How can one antibody surface satisfy a patch that is greasy in one place and strongly charged in the next? That was the problem posed by this site on a ferredoxin from Alcaligenaceae, one of a family of small iron-sulfur proteins that carry electrons. Two helices offer a cluster of arginine and lysine beside a tyrosine and small aliphatic side chains. The neighboring strands and loops add leucine, isoleucine and proline, with another arginine and a few acids at the edges. The binder was an antibody Fv, a paired VH and VL. Every structure and every binding outcome below was computed; no laboratory measurement of affinity supports any of them.

Target sequence: MTTPAAGLSRNADEPQGDGAPGARHRIELCRDSSCQAMGGDRLANHVRKKLGCEFHSHSCDGVFALEPVDCLGLCARSPGMLIDGIPYAQLTPRRFDKILDYIRKAAS

Starting binder sequences: VH: EVQLVESGGGLVQPGGSLRLSCAASGYTSRRSFINWVRQAPGKGLEWVGWISESSGLTTYAADFKRRFTFSLDTSKSTAYLQMNSLRAEDTAVYYCAKISGNNGYYIAGLSVWGQGTLVTVSS VL: DIQLTQSPSSLSASVGDRVTITCSASQDIHFQLNWYQQKPGKAPKVLIYFSDRLLSGVPSRFSGSGSGTDFTLTISSLQPEDFATYYCQQTEFPRWTFGQGTKVEIK

Backbone model:
Amino acid sequence: MTTPAAGLSRNADEPQGDGAPGARHRIELCRDSSCQAMGGDRLANHVRKKLGCEFHSHSCDGVFALEPVDCLGLCARSPGMLIDGIPYAQLTPRRFDKILDYIRKAAS
Amino acid sequence: EVQLVESGGGLVQPGGSLRLSCAASGYTSRRSFINWVRQAPGKGLEWVGWISESSGLTTYAADFKRRFTFSLDTSKSTAYLQMNSLRAEDTAVYYCAKISGNNGYYIAGLSVWGQGTLVTVSS
Amino acid sequence: DIQLTQSPSSLSASVGDRVTITCSASQDIHFQLNWYQQKPGKAPKVLIYFSDRLLSGVPSRFSGSGSGTDFTLTISSLQPEDFATYYCQQTEFPRWTFGQGTKVEIK
């Protein structure tokens, strides 16, 4: 995601969802070194493949944006991520996929 | 200090409409969701849904999807719950709530709640 | 949607008693289970997140345990200010859900 999102004309206060085409979900995956030591790289590789995008980008359908994030304070139960600001701990590839399926179903 | 304040509750007849407000203050990062949770008199907590502060993305509990609509006015730091076709069973205290940090960053619970606003649907 | 079932629905106990409340989930929710306390006329407040993590400022007599589908909230020595209704809540999957509540009353 190379374009400044909320600050383009400046102030980030403009409503994203009012009149805009479908809002997207934001996935922020912890890239702290302690998370990587606990399997975070494997999870990150899975997430990139599952979404079909790299960090700082979004899935082809525009539904999910993927961003790195620094320490979440969850390192004892790594790997961690935020999905739409909701923290998750001890994720595995399979669990991530199930959460994604539920998110897609709830949106429909 | 992070605060949420609901307003707009009151008495309304069945079939009527009402818009609730949730004014948010005390923080600048808009990376979370404003949740709506209601509680009928003498009953438990019921999640109504949420709206993303950053993207405006909404998710509703199934029972409310047709009649309730969330929106944001980011210039006023306020979330809205528009309720239509109200029924007696919609009588409840309506709270807005959000996740806020603990021990420096993140927790998974609704740690900030408003005081609630009462909606009474009665003829 | 994930169903959360609390047991018991209500209980009466004396100051100093050990109180145990359970929450059962209809699907595996790993550690994504929170506990809330609500006193009459007040908004709920979160006590425990991620099944067993105490929020800062919550008395240490409160503890949580469990993972997967079965979770427990324990109050090791009930105090007068602990008379309230307690709710579990899951954050694993949208749409979020609460348990039906457990009312703790003084004898």

Numbering runs sequentially along each chain. Residues marked H: or L: belong to the binder's heavy or light chain, and residues without a prefix belong to the target.

In the starting model, the heavy chain covered the strands and loops. H:Trp50 packed on Ile86, H:Leu57 on Ala23 and His25, and H:Tyr106 on Leu72, Leu82 and Pro87. The light chain covered the helices. L:Phe93 and L:Pro94 packed around Tyr102, L:Glu92 formed a salt bridge with Arg95, and L:Phe50 packed on Leu74 and Pro87. This design was the first baseline.

The first variant carried L:D52Y, in CDR-L2. In simulations of the complex with the target, it was predicted to bind about as favorably as the baseline, which was kept. L:Asp52 had formed a salt bridge with Arg77. Tyrosine replaced it with a hydrogen bond and packing against the same arginine, while the binder shifted and L:Phe50 lost its backbone hydrogen bond to Arg77. Arginine can accept either kind of partner, which may be why the exchange came out even.

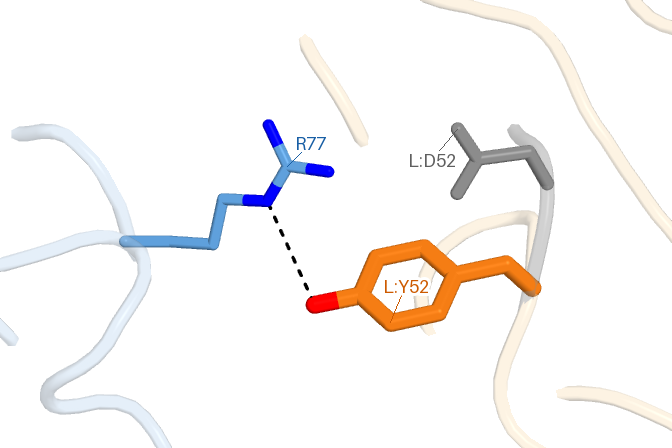
L:D52Y, with the old side chain in gray, the new one in orange and the target's Arg77 in blue. Each close-up shows one of several predicted models, with close polar atoms joined by dashes; only those that persist from model to model count as bonds in the text.

The next variant carried H:Y106F, in CDR-H3. My guess is that H:Y106F left binding essentially unchanged, as the prediction indicated, so the baseline stayed. The ring still packed on Leu82 and Pro87 but no longer on Leu72, and H:Tyr105 gained packing on Cys71 as the pose moved. The substitution removed only a hydroxyl, and the aromatic ring was probably the more important part of this side chain.

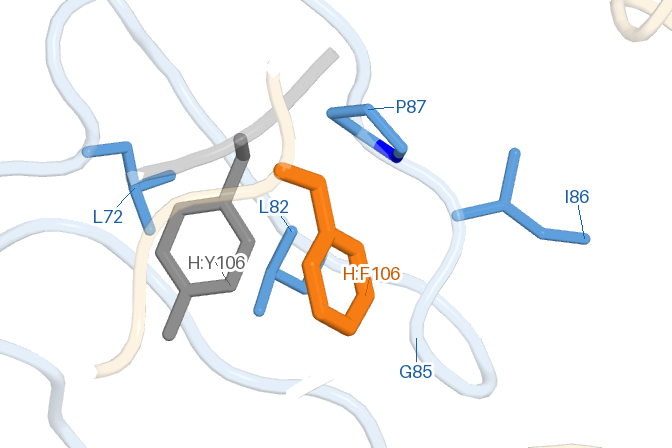
H:Y106F beside the target's Leu72, Leu82, Gly85, Ile86 and Pro87.

H:R31K followed, in CDR-H1. Judged against the baseline, H:R31K was predicted to confer no clear change in binding, and it was not carried forward. H:Arg31 had bridged to Glu28 while sitting close to the like-charged Arg26. The lysine made no steady contact in a shifted pose. The favorable and unfavorable charges may have largely offset each other, so that little was lost with them.

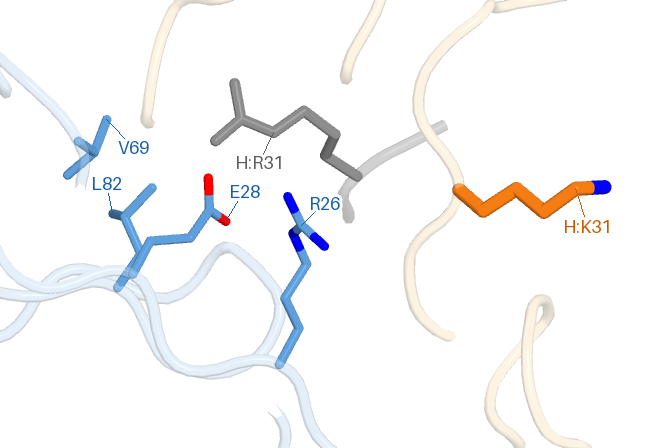
H:R31K near the target's Arg26, Glu28, Val69 and Leu82.

The following variant combined H:F33E/H:A108L/L:F31D/L:E92D. In simulations of the complex with the target, this variant was predicted to bind about as favorably as the baseline, which again stood. H:Glu33 kept the packing on Asp84 and added Ile86, but set one acid close to another. H:Leu108 made no steady contact. L:Asp31 gained a salt bridge with Arg77 and a hydrogen bond to Gln90, and L:Asp92 kept the salt bridge with Arg95. Elsewhere, L:Pro94 lost its packing on Ala106 and H:Tyr106 its packing on Pro87. The gains beside the arginines may have been offset by these losses and by the acid near Asp84, but the four effects cannot be separated.

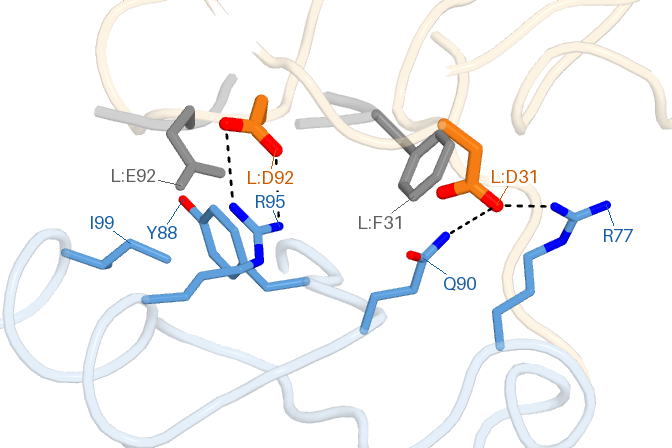
L:E92D and L:F31D, with the target's Arg77, Tyr88, Gln90, Arg95 and Ile99.

L:F31N then tested the same CDR-L1 position alone. My guess is that L:F31N strengthened binding, a plain improvement in the prediction, and it became the new baseline. L:Phe31 had packed on Arg77 and Gln90, whereas L:Asn31 made no steady contact of its own. The pose shifted: L:Glu92 gained a backbone hydrogen bond to Tyr88 and L:Arg95 packed on Ala106, while L:Phe50 lost its backbone hydrogen bond to Arg77. A small polar side chain plausibly suits this charged, polar edge better than an exposed ring, although the contacts at the position itself do not show why.

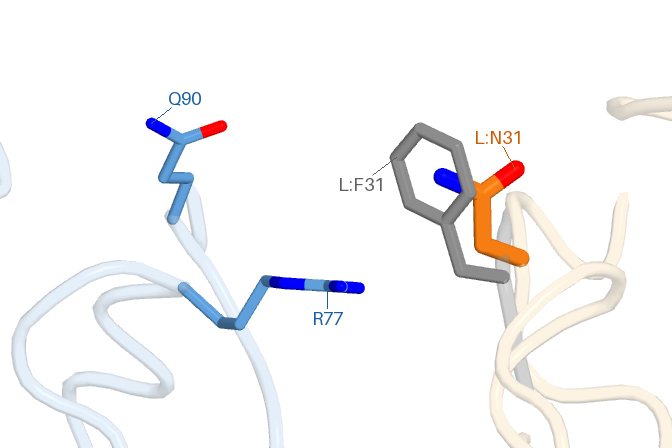
L:F31N at the edge formed by the target's Arg77 and Gln90.

H:Y105S came next, in CDR-H3. Judged against the baseline, H:Y105S was predicted to confer no clear change in binding, and the baseline was retained. Neither tyrosine nor serine touched the target steadily, and the only recorded loss was the packing of H:Ala108 on Pro87. A side chain making so little contact probably had little to lose.

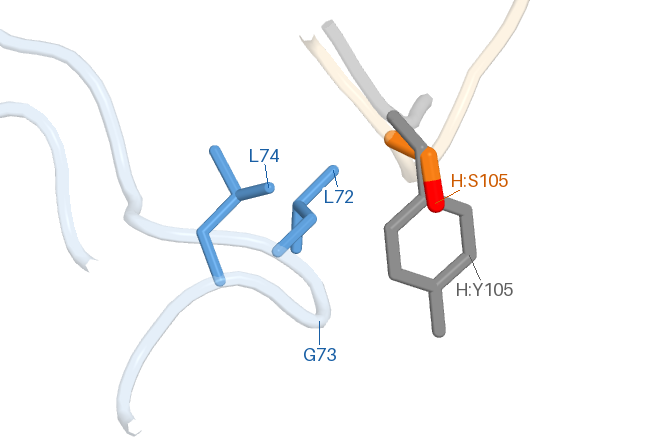
H:Y105S near the target's Leu72, Gly73 and Leu74.

Another variant combined H:L57K/H:I99V/L:T91R/L:P94E. In simulations of the complex with the target, it was predicted to bind much less favorably than the baseline, and it was dropped. The model could not place this binder reliably, so its new contacts cannot be read. Before the change, H:Leu57 packed on Ala23 and His25, L:Pro94 packed on Tyr102, Ile103 and Ala106, and L:Thr91 made a backbone hydrogen bond to Tyr88; H:Ile99 touched Ile86 only lightly. Placing charges where leucine and proline had made nonpolar contacts is a likely cause, but the share of each substitution is unknown.

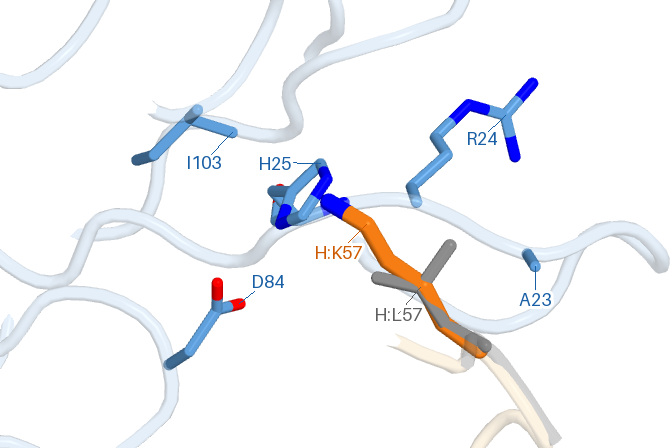
H:L57K, with the variant laid onto the earlier design's pose, near the target's Ala23, Arg24, His25, Asp84 and Ile103.

The next combination was H:Y106W/L:F50G/L:F93R/L:P94R. My guess is that H:Y106W/L:F50G/L:F93R/L:P94R weakened binding severely, as predicted, and the baseline stood. Again no dependable placement emerged. The substitutions altered the ring on Leu72, Leu82 and Pro87, removed the one on Leu74 and Pro87, and replaced L:Phe93 and L:Pro94, which had packed around Tyr102. Two new arginines near Lys98 would be expected to add repulsion as well as cost nonpolar contact, though no single change can be blamed.

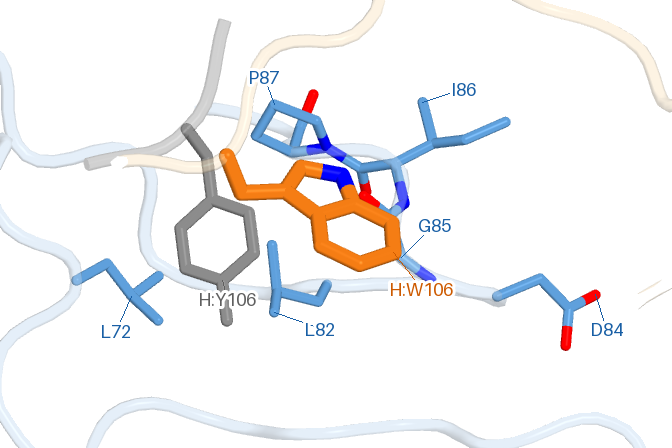
H:Y106W, with the variant laid onto the earlier design's pose, near the target's Leu72, Leu82, Asp84, Gly85, Ile86 and Pro87.

L:Q32N/L:D52N/L:R53I/L:F93S was then tried in the light chain. Judged against the baseline, this variant was predicted to confer improved binding to the target, a plain gain, and it became the new baseline. L:Asn32 kept the hydrogen bond to the backbone of Pro87 and exchanged packing on Tyr88 for a hydrogen bond to Arg95. L:Asn52 gained a hydrogen bond to Arg77, where the aspartate had made no steady contact in the previous baseline. L:Ile53 still packed on Arg77 but without the like charge of L:Arg53. L:Ser93 kept only Tyr102, giving up Lys98 and Ile99. Relief of repulsion at Arg77 may have contributed, but the four changes were never tested apart.

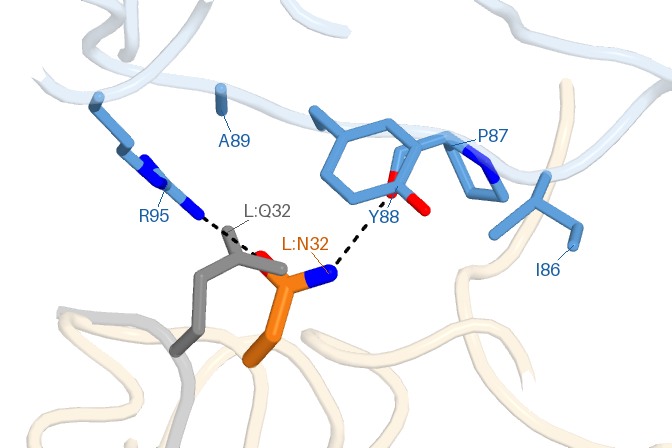
L:Q32N near the target's Ile86, Pro87, Tyr88, Ala89 and Arg95.

H:R31L/H:G56T/L:Q27L followed. In simulations of the complex with the target, this variant was predicted to bind about as favorably as the baseline, which was kept. H:Leu31 lost both the packing and the salt bridge that H:Arg31 had made with Glu28. H:Thr56, like the glycine before it, made only slight contact, and L:Leu27 grazed Tyr102 where L:Gln27 had hydrogen-bonded. The pose shifted, and the contacts alone do not explain why these losses cost so little.

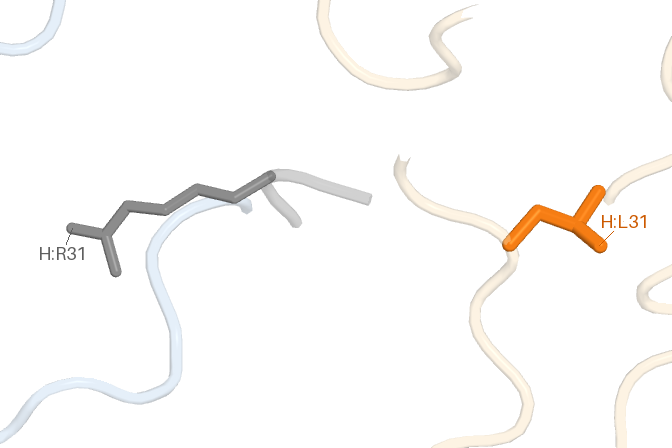
H:R31L, with the old binder laid onto the new pose and no target residue close enough to be drawn.

H:S55N was a single substitution in CDR-H2. My guess is that H:S55N left binding essentially unchanged, in line with the prediction, and it was not adopted. The serine had only brushed Gly17, Gly19, Ala20 and Ala23. The asparagine formed a hydrogen bond to the backbone of Arg24, but H:Trp50 lost its packing on Ile86. One gain may simply have paid for one loss.

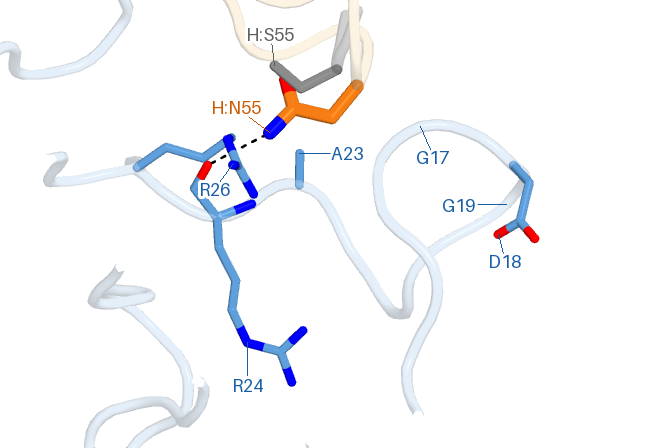
H:S55N near the target's Gly17, Asp18, Gly19, Ala23, Arg24 and Arg26.

The next variant joined H:G104A/H:Y106N/L:D28Y/L:F50Y. Judged against the baseline, it was predicted to confer greatly diminished binding to the target, and it was discarded. No trustworthy placement was obtained. H:Tyr106 had packed on Leu82, and L:Phe50 on Leu74, Pro87, Tyr88 and Ala89; L:Asp28 had only grazed Tyr102, and H:Gly104 had made no steady contact. Loss of the aromatic ring at H:106 is a reasonable suspect, but the combination does not prove it.

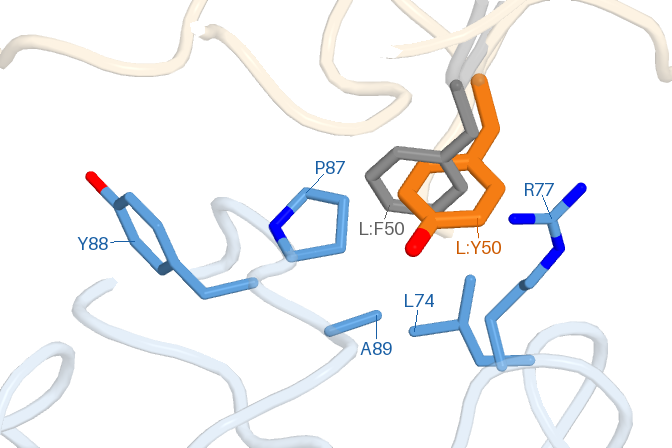
L:F50Y near the target's Leu74, Arg77, Pro87, Tyr88 and Ala89.

H:I99L came next, in CDR-H3. In simulations of the complex with the target, the H:I99L variant was predicted to bind about as favorably as the baseline, which remained in place. The isoleucine had lightly touched Gly85 and Pro87, and the leucine added a light touch on Ile86. L:Asn32 gained packing on Tyr88 while H:Trp50 lost Ile86. The two side chains are similar in size and greasiness, so a small effect is unsurprising.

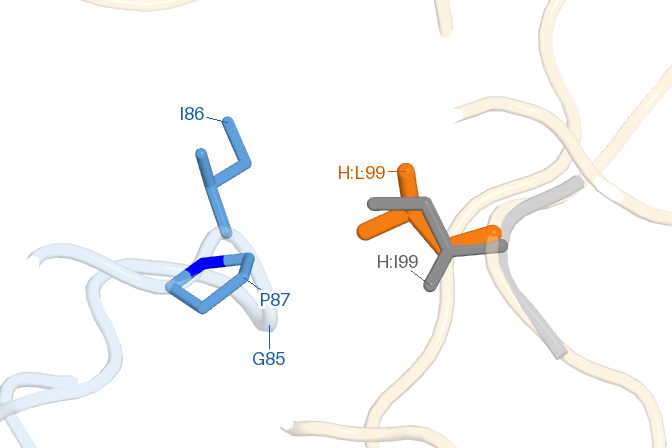
H:I99L, with the old binder laid onto the new pose, near the target's Gly85, Ile86 and Pro87.

H:R30G/H:S54D/H:Y105R changed three heavy-chain loop positions. My guess is that H:R30G/H:S54D/H:Y105R left binding essentially unchanged, as predicted, so the baseline stayed. H:Tyr105 had packed on Cys71, Leu72 and Gly73, and H:Arg105 made no steady contact there. H:Arg30 had made none either, and H:Ser54 had only grazed Gly17; their replacements did no more. In the shifted pose H:Tyr106 gained packing on Leu72, which may have compensated for part of the loss.

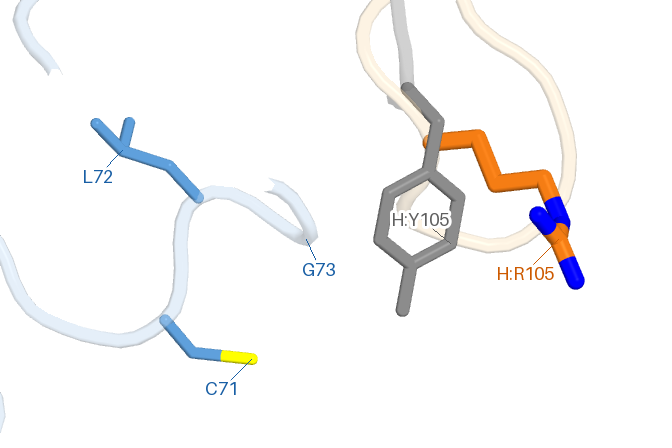
H:Y105R near the target's Cys71, Leu72 and Gly73.

H:I107V trimmed a side chain in CDR-H3. Judged against the baseline, H:I107V was predicted to confer no clear change in binding, and it was not carried forward. The isoleucine had no steady contact and the valine only brushed Pro87, while L:Asn32 gained packing on Tyr88. So small a loss of bulk, away from the main contacts, would be expected to matter little.

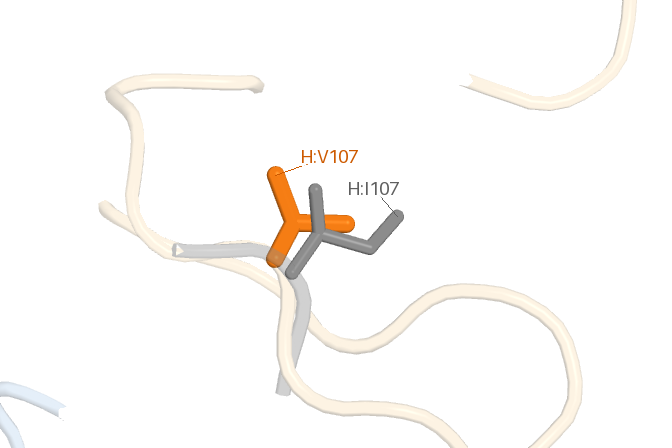
H:I107V, with no target residue close enough to be drawn.

H:G101K/L:H30F/L:W96F was then built on the same baseline. In simulations of the complex with the target, this variant was predicted to bind more favorably than the baseline, a plain gain, and replaced it. H:Lys101, like the glycine, made no steady contact. L:His30 had packed on Arg95; L:Phe30 packed on both Arg95 and Lys98. L:Phe96 kept the tryptophan's packing on Ile86. H:Tyr106 regained Leu72, L:Asn32 packed on Tyr88, and L:Glu92 recovered its backbone hydrogen bond to Tyr88, although H:Phe33 lost Asp84. The wider aromatic contact at L:30 may have helped, but the three substitutions were not separated.

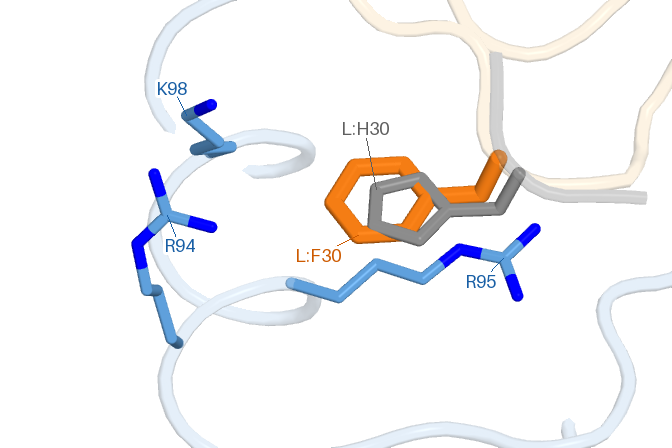
L:H30F near the target's Arg94, Arg95 and Lys98.

This variant was the best design overall, predicted to bind far better than the starting one. It differed by H:G101K/L:H30F/L:F31N/L:Q32N/L:D52N/L:R53I/L:F93S/L:W96F.

Final binder sequences: VH: EVQLVESGGGLVQPGGSLRLSCAASGYTSRRSFINWVRQAPGKGLEWVGWISESSGLTTYAADFKRRFTFSLDTSKSTAYLQMNSLRAEDTAVYYCAKISKNNGYYIAGLSVWGQGTLVTVSS VL: DIQLTQSPSSLSASVGDRVTITCSASQDIFNNLNWYQQKPGKAPKVLIYFSNILLSGVPSRFSGSGSGTDFTLTISSLQPEDFATYYCQQTESPRFTFGQGTKVEIK

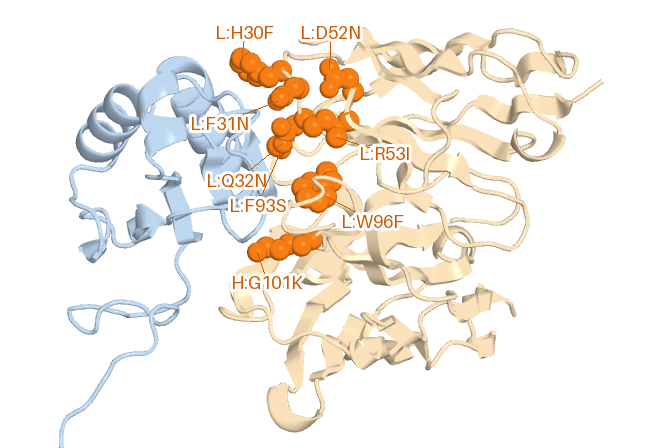
The whole final complex, with the target in pale blue, the binder in pale orange and the side chains that differ from the start as orange spheres.

The predictions favor a binder that divides its chemistry as this target does. On the nonpolar strands and loops they favor an aromatic ring at H:106: phenylalanine served about as well as tyrosine, while tryptophan and asparagine appeared only in combinations that failed badly. H:Trp50 and L:Phe96 pack on Ile86, H:Leu57 on Ala23 and His25, and L:Phe50 on Leu74, Pro87, Tyr88 and Ala89. L:Phe50 is best left alone until its replacements are tested singly, since glycine and tyrosine both occurred in failed combinations.

Around the helices, L:Glu92 supplies the negative charge that Arg95 can use, and aspartate kept that bridge. L:Pro94 suits the nonpolar ground of Tyr102 and Ile103; glutamate and arginine there each accompanied a collapse in predicted binding. L:93 tolerated serine within an improved combination, so a large ring is not essential there, but arginine close to Lys98 looks risky.

Near Arg77, Gln90 and Arg95, small polar side chains look favorable. Asparagine at L:31 has the clearest support because it was tested alone, and in the final model it hydrogen-bonds to Gln90 and Arg95. Asparagine at L:32 and L:52, and an uncharged side chain at L:53, came only as part of a successful group. By contrast, the salt bridge from H:Arg31 to Glu28 appears dispensable, and H:105 accepted both serine and arginine without clear change. The predictions therefore favor protecting the nonpolar core, matching the target's positive charges with acidic or neutral polar groups, and keeping new positive charges away from its arginines and lysine.